Side-chain swaps in a minibinder for a bacterial tetraphosphatase

The target is bis(5'-nucleosyl)-tetraphosphatase (symmetrical) from Tissierellia bacterium: MTIKEIDKLVKPILSKRKYDHSRRTAELAKQLAKTYGASQKKAVKAALLHDVGYFIGRSKKDRSLSHAGISARYAKRIGIKDKSVLSAIEWHTVGQPGLDTLGKIIFLADGIEPGRKFPMVDIIRRLAFKDLDAAILMFIQVSRTYLHQKGKRMSTHTIQMRDEIVKKRKLNGVR

The starting design is a 67-residue minibinder: MEKEDIKKAVKGLLKFLKYPVNKGNRKEFLEEYKEFRFLPSVISPEFAEYFDKEIKKFLKENGVKLN

Computed backbone of the complex, before any changes:
């Protein structure tokens, strides 16, 4: 399934706001994929699809899934077979340990695309093009702070991904 | 990271720490401090060095003791 076909499918499903967000996410994800040697095409596909689950009809089975899970299920249903693309969609909200470069790109691009307005977002965007994992660590810290201020807990998946990145950096001589 | 971005990032992190300071919540401050203090060191030595300098100044200016 081509990017043009996916864009045509998601535009009427998404609200104007979510479609514009998905387009901004796709453009940033494409640029990051170029920087890190990941597939630009797969990054755009994953980004366009990542939020459709907010707007797709809900069966009882779908009520147990997050919007990210519903988005990944929809992507599979329309013919996306690439496991990396499906994983990037499924885990875009919370991340997970073992997420590949494409998944990390979608997780981060969703959180820092040009329409996002929060303290330090400009710094995180610049860092993202120099050190993807460091930018993810900074984004997770900012996210944790805002969740904490709202009385909410960060997902264990997000914590596990952070801890994996920290461990890897210590083994590679970055502390 | 460029030096100017390090400075801005540290300012942002300290602004987050100001929240529990303004509430007078020592337990919350220590929890947030613990989370924030190791992040610069995992990113780069230069970031860690600048954070360590600025956190000492922050603690003094706000009358906060770690022990």
């Amino acid at each position: 399934m081509t990017i043009k076909e996916i864009d045509k499918l998601v535009k009427p499903i998404l609200s104007k706001r979510k479609y514009d967000h998905s387009r901004r996410t796709a453009e940033l994800a494409k640029q990051l994929a170029k920087t890190y040697g990941a597939s630009q095409k797969k990054a755009v596909k994953a980004a366009l699809l990542h939020d459709v689950g907010y707007f797709i009809g809900r069966s009882k089975k779908d009520r147990s899934l997050s919007h990210a899970g519903i988005s990944a299920r929809y992507a599979k249903r329309i013919g996306i077979k690439d496991k990396s693309v499906l994983s990037a969609i499924e885990w875009h909200t919370v991340g997970q340990p073992g997420l590949d470069t494409l998944g990390k790109i979608i997780f981060l691009a969703d959180g820092i695309e040009p329409g996002r307005k929060f303290p330090m977002v400009d710094i995180i965007r610049r860092l993202a093009f120099k050190d993807l994992d460091a930018a993810i660590l900074m984004f997770i810290q900012v996210s944790r702070t805002y969740l904490h201020q709202k009385g909410k807990r960060m997902s264990t998946h997000t914590i596990q991904m952070r801890d994996e990145i920290v461990k890897k950096r210590k083994l590679n001589g970055v502390r | 990271m460029e030096k100017e971005d390090i400075k801005k990032a540290v300012k942002g992190l300290l602004k987050f720490l100001k929240y529990p300071v303004n509430k007078g919540n020592r337990k919350e401050f220590l929890e947030e401090y613990k989370e924030f203090r190791f992040l610069p060191s995992v990113i780069s030595p230069e970031f860690a060095e600048y954070f360590d300098k600025e956190i000492k100044k922050f603690l003094k200016e706000n009358g906060v003791k770690l022990n």

The target site is mostly helical. It includes nonpolar Ile123, Leu127, Leu137, Met138 and Val166, polar Gln141 and Thr145, and basic Arg126, Lys130, Arg144 and Arg169, with Pro119 and Met120 in a loop. Below, residues numbered above 100 are always the target's, and the rest are the binder's.

All structures and outcomes here come from a structural model, so they are plausible predictions that no measurement has verified. Each step is made on, and compared with, the best design so far, called the reference.

Step 1. Q: Leu13 in binder helix 1 only grazes target Met120 and Gln141, and Arg26 in helix 2 has no lasting contact. What do p.Leu13Arg and p.Arg26His do? A: They give a predicted gain, and both enter the reference. Arg13 hydrogen-bonds to Thr145, although Phe16 and Tyr19 give up some packing. A long polar side chain reaching a hydroxyl may explain the gain, but His26 could contribute.

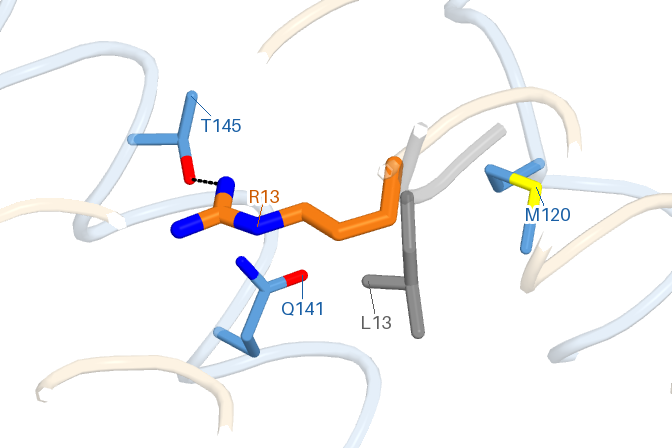
The p.Leu13Arg swap, with the old side chain gray, the new one orange, and target Met120, Gln141 and Thr145 blue. Dashes in these pictures mark polar contacts in a single prediction; the text counts only contacts that most of the models share.

Step 2. Q: In helix 2, Glu32 hydrogen-bonds to target His148, and Leu39 rests on Leu137, Met138 and Gln141. How do p.Glu32Asn and p.Leu39Glu fare? A: Predicted binding is much weaker. Asn32 bonds to Arg144, Glu39 hardly reaches the target, and the Arg13 bond disappears. A likely cause is that a carboxylate, which is costly to strip of water, cannot replace leucine on a largely nonpolar patch.

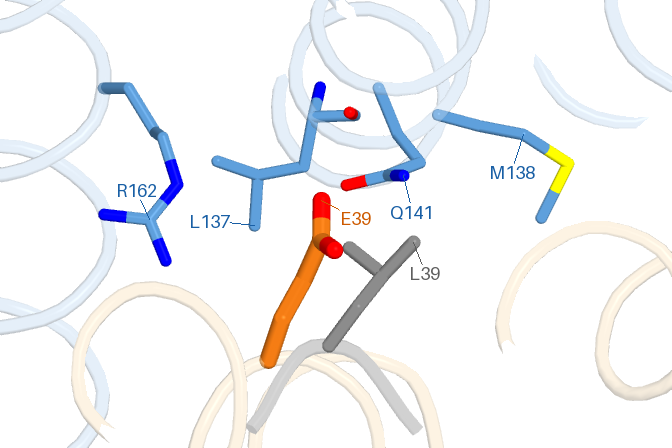
The p.Leu39Glu swap beside target Leu137, Met138, Gln141 and Arg162.

Step 3. Q: Also in helix 2, Phe36 lies against target Gln141, while Val42 touches Val166 and Lys170 and bonds through its backbone to Arg169. What follows from p.Phe36Leu and p.Val42Asp? A: The predicted loss is large. The binder cannot be placed reliably, so its new contacts are unknown. A charge beside Val166 or a smaller surface against Gln141 could be responsible.

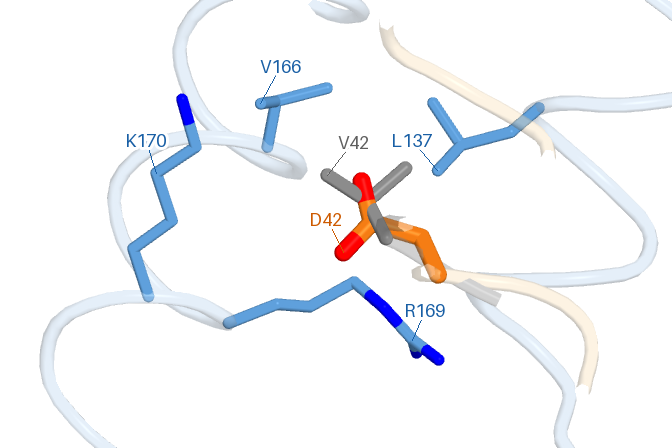
The p.Val42Asp swap with target Leu137, Val166, Arg169 and Lys170.

Step 4. Q: Phe16 in helix 1 covers target Thr145 and Gln149, and Glu31 in helix 2 brushes His148. What is the effect of p.Phe16Leu and p.Glu31Phe? A: Predicted affinity is lower. Phe31 settles against Arg144 and His148, but Leu16 holds no stable contact, Glu32 loses its His148 bond, and Ile43 leaves Ala134 and Met138. Leucine probably lacks the reach of the ring at 16, though Phe31 may also disturb its neighbor.

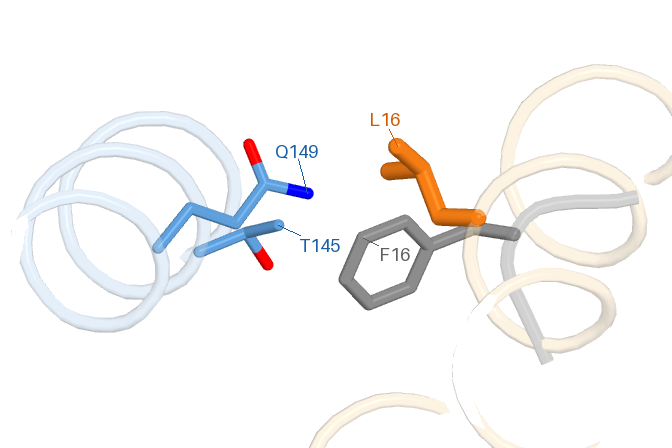
The p.Phe16Leu swap near target Thr145 and Gln149.

Step 5. Q: Arg13 bonds to target Thr145, and Glu35 in helix 2 forms salt bridges with Arg144 and Arg162. What happens with p.Arg13Val and p.Glu35Asp? A: The pair is predicted to be strongly deleterious. No trustworthy complex emerges, so contacts cannot explain why. Both side chains become shorter, and valine, which branches next to the backbone, may also destabilize helix 1.

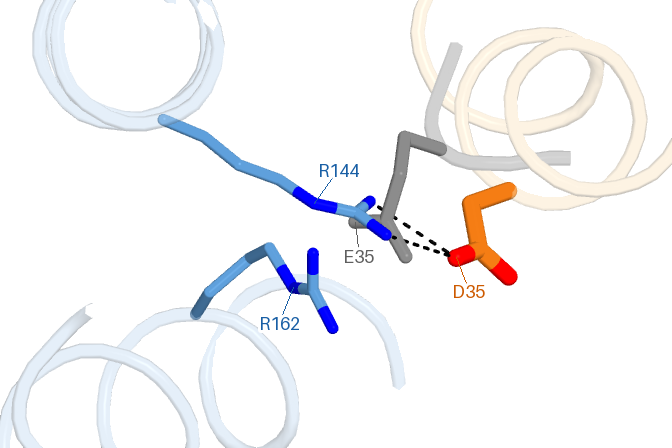
The p.Glu35Asp swap with target Arg144 and Arg162.

Step 6. Q: Ala9 in helix 1 touches target Met120, and Leu39 sits on Leu137, Met138 and Gln141. How do p.Ala9Trp and p.Leu39Arg compare with the reference? A: They bring a large predicted loss. Trp9 spreads across Met120, Ile123, Ile124, Met138 and Val142 and bonds to Gln141. Arg39, however, leaves Leu137 and Met138 and lies near Arg162, and Glu35 loses its Arg144 bridge. Charge repulsion and lost packing at 39 plausibly outweigh the new contacts, though the bulky tryptophan may carry its own cost.

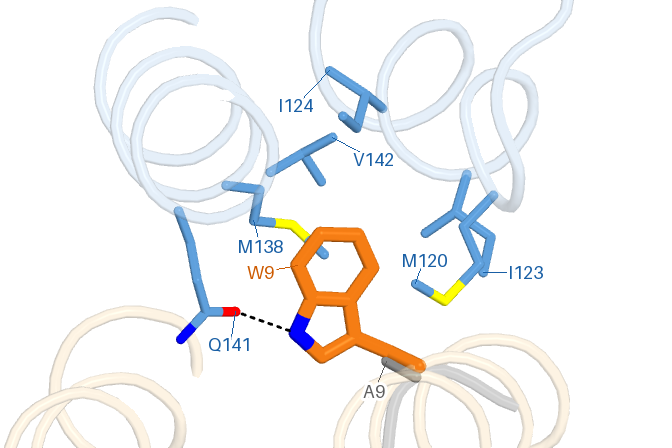
The p.Ala9Trp swap among target Met120, Ile123, Ile124, Met138, Gln141 and Val142.

Step 7. Q: Glu32 bonds to target His148, and Val42 meets Val166, Arg169 and Lys170. What comes of p.Glu32Leu and p.Val42Glu? A: Predicted affinity is far lower, and the binder's placement is uncertain. As in step 3, an acid replaces Val42. This suggests that nonpolar contact with Val166 matters more than any attraction to the basic residues nearby, although neither acid is tested alone.

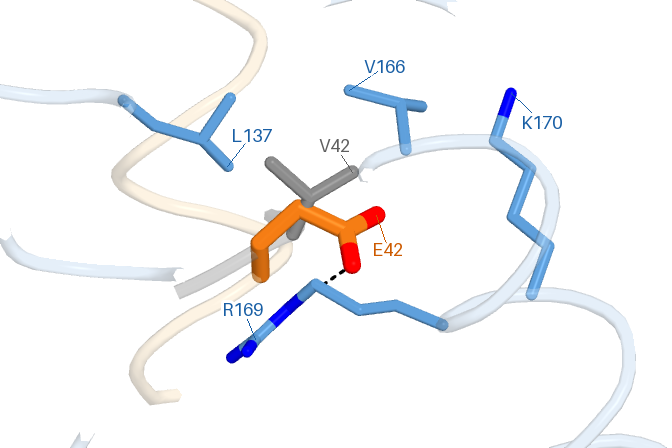
The p.Val42Glu swap beside target Leu137, Val166, Arg169 and Lys170.

Step 8. Q: Asp5 in helix 1 touches target Ile123 and pairs with Arg126, while Phe47 in helix 3 contacts Met138. What do p.Asp5Thr and p.Phe47Tyr do? A: They make predicted binding much weaker, with no dependable bound arrangement. Threonine cannot form the salt bridge, and tyrosine adds a hydroxyl to a ring that faces nonpolar Met138 in the reference. Either could account for the result.

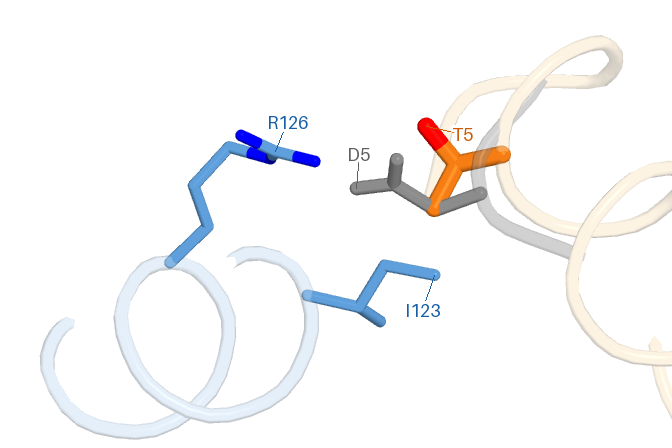
The p.Asp5Thr swap, laid onto the earlier design's pose, with target Ile123 and Arg126.

Step 9. Q: In helix 1, Gly12 has no persistent partner, and Arg13 bonds to target Thr145. How do p.Gly12Ile and p.Arg13Met fare? A: The pair is predicted to be beneficial and is carried forward. Ile12 nestles against Pro119 and Met120, Met13 just skims Met120, and Phe16 gains Tyr146. Covering the nonpolar loop probably helps, as may replacing a flexible glycine in a helix. The Arg13 hydrogen bond appears dispensable here.

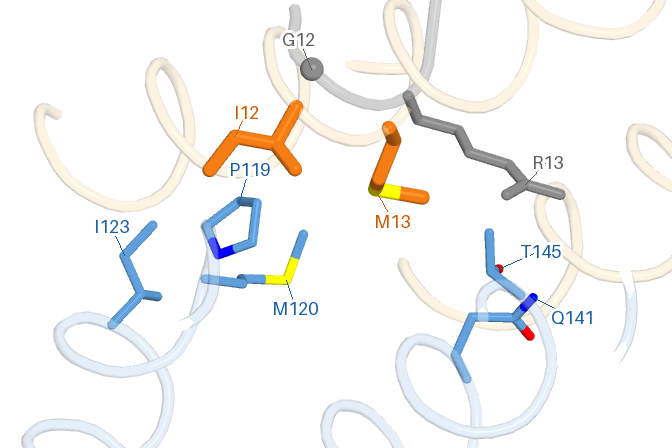
The p.Gly12Ile and p.Arg13Met swaps with target Pro119, Met120, Ile123, Gln141 and Thr145.

Step 10. Q: Neither Pro20 in helix 1 nor Glu31 in helix 2 consistently meets the target. What results from p.Pro20Ala and p.Glu31Leu? A: They are predicted to be neutral, so the reference stands. Neither new residue engages the target, which probably explains the indifference. Elsewhere, Phe36 gains Thr145 and Glu35 loses its bridge to Arg144.

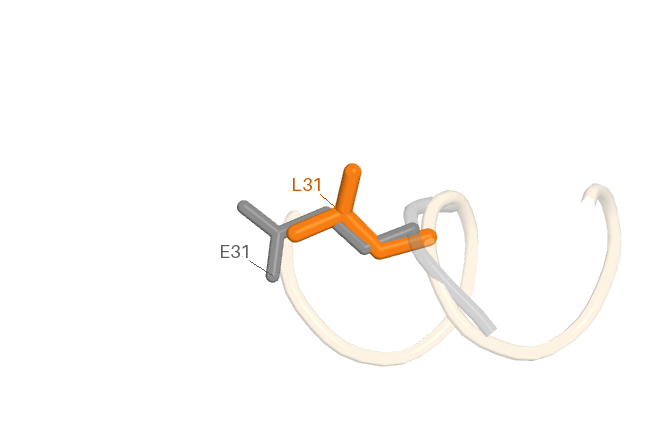
The p.Glu31Leu swap, with no target residue close enough to draw.

Step 11. Q: Tyr19 in helix 1 leans on target Gln149, and Ser41 in helix 2 grazes Val174. What about p.Tyr19Leu and p.Ser41Gly? A: Predicted affinity is about the same, and neither is kept. Leu19 scarcely reaches Gln149, Gly41 remains marginal, and Phe16 loses Tyr146. The packing of Tyr19 seems to contribute little.

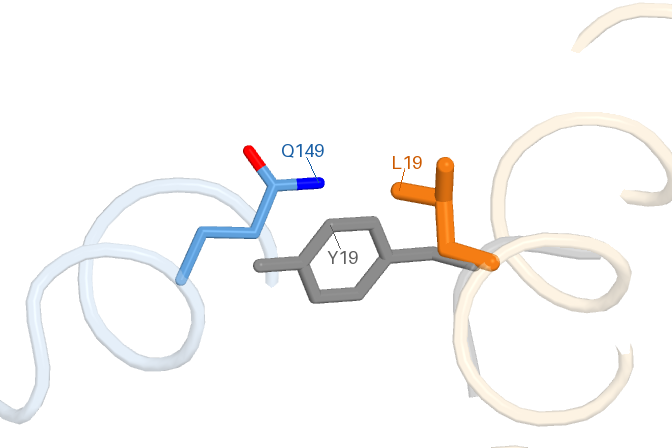
The p.Tyr19Leu swap near target Gln149.

Step 12. Q: Glu31 and Pro40, both in helix 2, lack stable target contacts. What is the effect of p.Glu31Leu and p.Pro40Ala? A: Predicted binding is stronger, and both join the reference. Neither new side chain holds the target. Glu32 trades an Arg144 salt bridge for a Thr145 hydrogen bond and Lys8 gains Ile123, while Glu35 loses its Arg162 bridge and Ile43 leaves Ala134. Since Leu31 is also in the neutral step 10, Ala40 is the likelier cause. Replacing proline restores a backbone NH and may let the helix sit better.

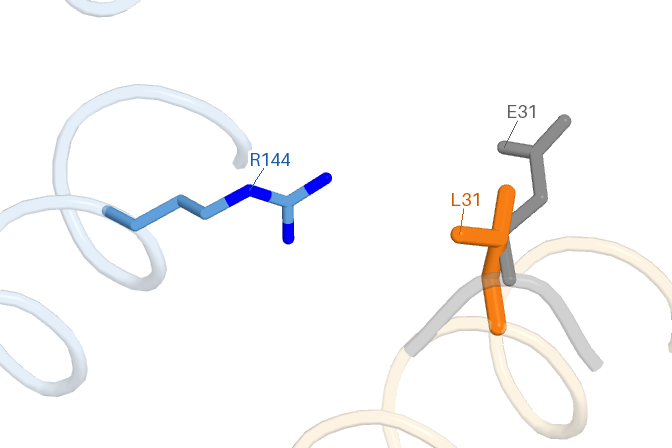
The p.Glu31Leu swap with target Arg144.

Step 13. Q: Glu2 in the binder's opening loop forms a salt bridge with target Lys130, and Glu32 now bonds to Thr145. What follows from p.Glu2Tyr and p.Glu32Leu? A: There is no clear predicted gain or loss, and the reference stays. Tyr2 lies against Lys130 and Leu32 against Thr145, so packing seems able to replace both polar links. Tolerance of Leu32 also points toward Glu42 as the problem in step 7.

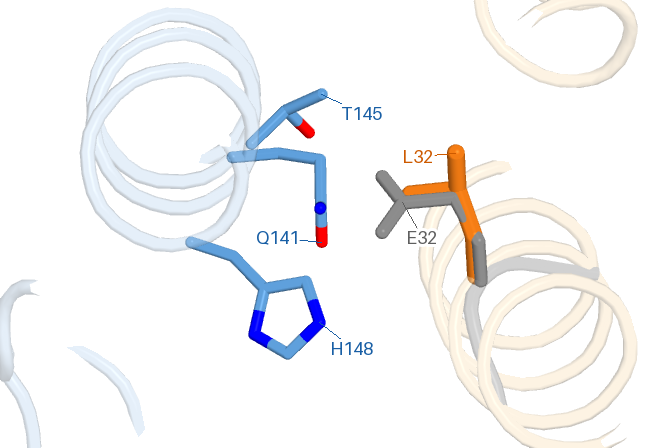
The p.Glu32Leu swap beside target Gln141, Thr145 and His148.

Step 14. Q: Glu35 bonds to target Gln141 and pairs with Arg144, while Phe36 rests on Gln141. How do p.Glu35Tyr and p.Phe36Tyr compare? A: Together they are predicted to be deleterious. Tyr35 contacts Gln141, Arg144 and Arg162, and Tyr36 adds a hydrogen bond to Thr145, but the salt bridge is gone and Ile43 leaves Met138. Losing the negative charge beside the arginines is a plausible cause, as is crowding by the larger side chains.

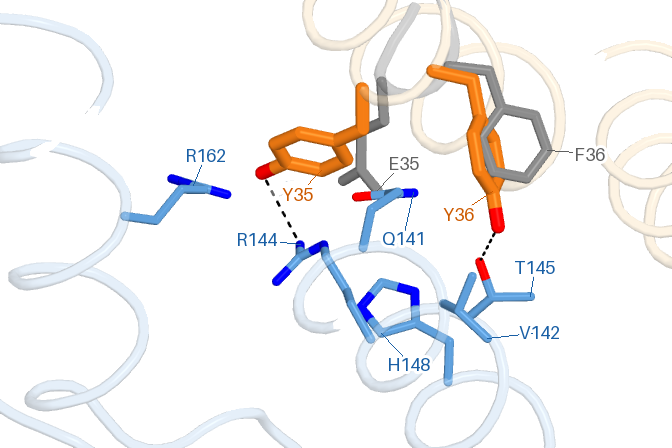
The p.Glu35Tyr and p.Phe36Tyr swaps with target residues including Gln141, Arg144, Thr145 and Arg162.

Step 15. Q: Lys8 in helix 1 touches target Ile123 and sits near the similarly charged Arg126, and Glu32 bonds to Thr145. What do p.Lys8Arg and p.Glu32Gln do? A: Predicted binding is essentially unchanged, and neither is adopted. Arg8 stays near Arg126 but leaves Ile123, while Gln32 preserves the Thr145 bond. An amide can bond to a hydroxyl too, so position 32 apparently needs no charge.

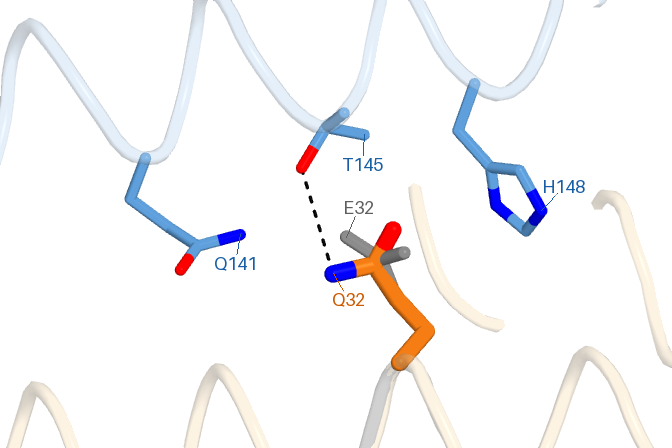
The p.Glu32Gln swap near target Gln141, Thr145 and His148.

Step 16. Q: Ile12 covers target Pro119 and Met120, and His26 has no regular partner. What happens when p.Ile12Gly and p.His26Arg restore the starting residues? A: The result is a predicted loss. Gly12 only brushes Met120, and although Met13 and Phe16 move onto that residue, Ile43 loses Met138. Because Arg26 does not engage the target either, removal of the isoleucine is the likelier cause, in agreement with step 9.

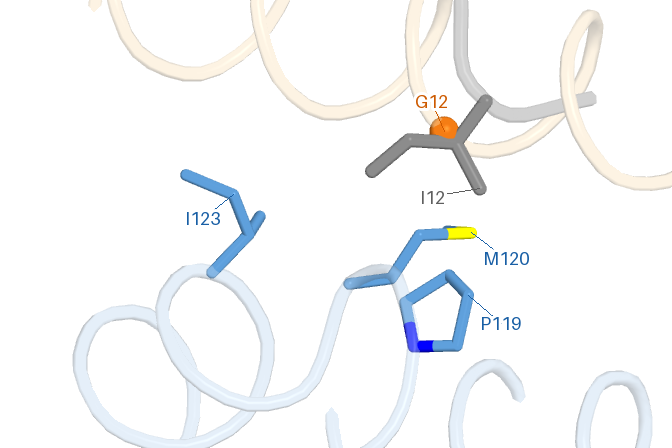
The p.Ile12Gly swap with target Pro119, Met120 and Ile123.

Step 17. Q: In helix 2, Lys27 makes no sustained contact, and Glu35 engages target Gln141 and Arg144. What comes of p.Lys27Glu and p.Glu35Asp? A: The pair is predicted to be neutral and is not retained. Glu27 stays uninvolved, and Asp35 keeps the Arg144 bridge while touching Gln141 without a hydrogen bond. Charge seems to matter more than length at 35. This casts suspicion on Val13 in step 5, although the reference differs.

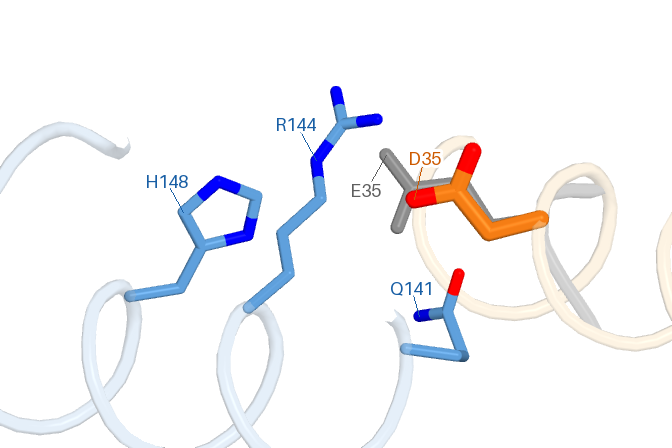
The p.Glu35Asp swap beside target Gln141, Arg144 and His148.

Step 18. Q: Phe36 meets target Gln141, and Leu39 spans Leu137, Met138 and Gln141. How do p.Phe36Asn and p.Leu39Val fare? A: Predicted affinity is lower. Asn36 hardly meets Gln141, Val39 no longer reaches Leu137, and Glu35 loses its Gln141 bond. The smaller side chains probably leave this patch underfilled, though their shares cannot be separated.

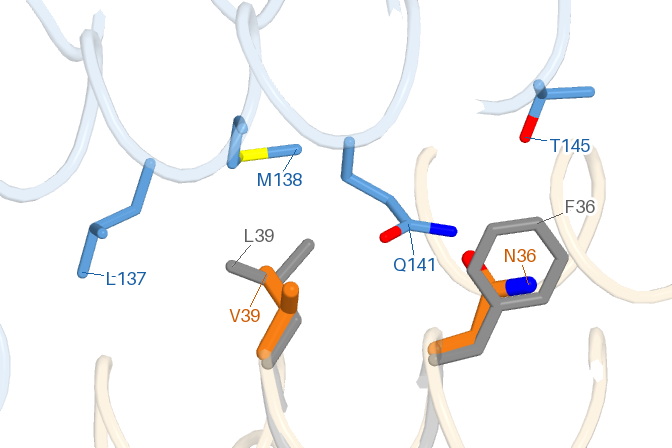
The p.Leu39Val and p.Phe36Asn swaps with target Leu137, Met138, Gln141 and Thr145.

The best design overall comes from step 12, with predicted binding far stronger than at the start. Its net changes are p.Gly12Ile, p.Leu13Met, p.Arg26His, p.Glu31Leu and p.Pro40Ala.

Its sequence is: MEKEDIKKAVKIMLKFLKYPVNKGNHKEFLLEYKEFRFLASVISPEFAEYFDKEIKKFLKENGVKLN

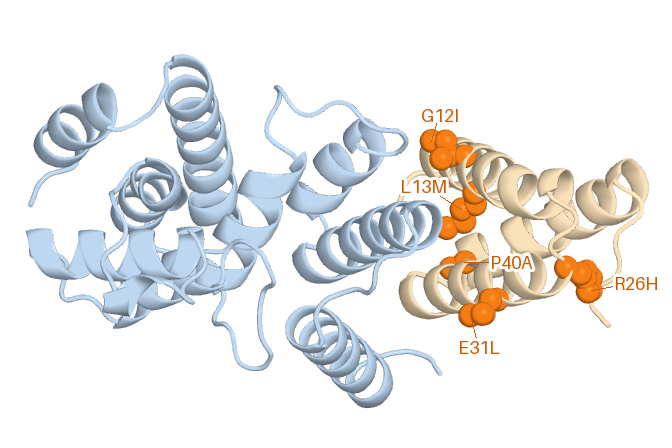
The whole final complex, with the target pale blue, the binder pale orange, and side chains that differ from the start as orange spheres.

The predictions favor nonpolar coverage from both binder helices 1 and 2. In helix 1, this means a hydrophobic residue such as Ile12 on target Pro119 and Met120, and an aromatic Phe16 reaching Pro119, Thr145 and Tyr146. In helix 2, it means Phe36 on Gln141, Leu39 on Leu137 and Met138, and Val42 and Ile43 on Val166 and Met138, with their backbones bonded to Arg169. Acids appear to suit positions 5 and 35, opposite Arg126 and Arg144, while positions 2, 8, 19 and 32 tolerate some change.

Because the swaps come in pairs, each preference is an inference. With that caution, the predictions favor avoiding charge at 39, acids at 42, smaller side chains at 16, 36 and 39, glycine at 12, and probably valine at 13 and proline at 40.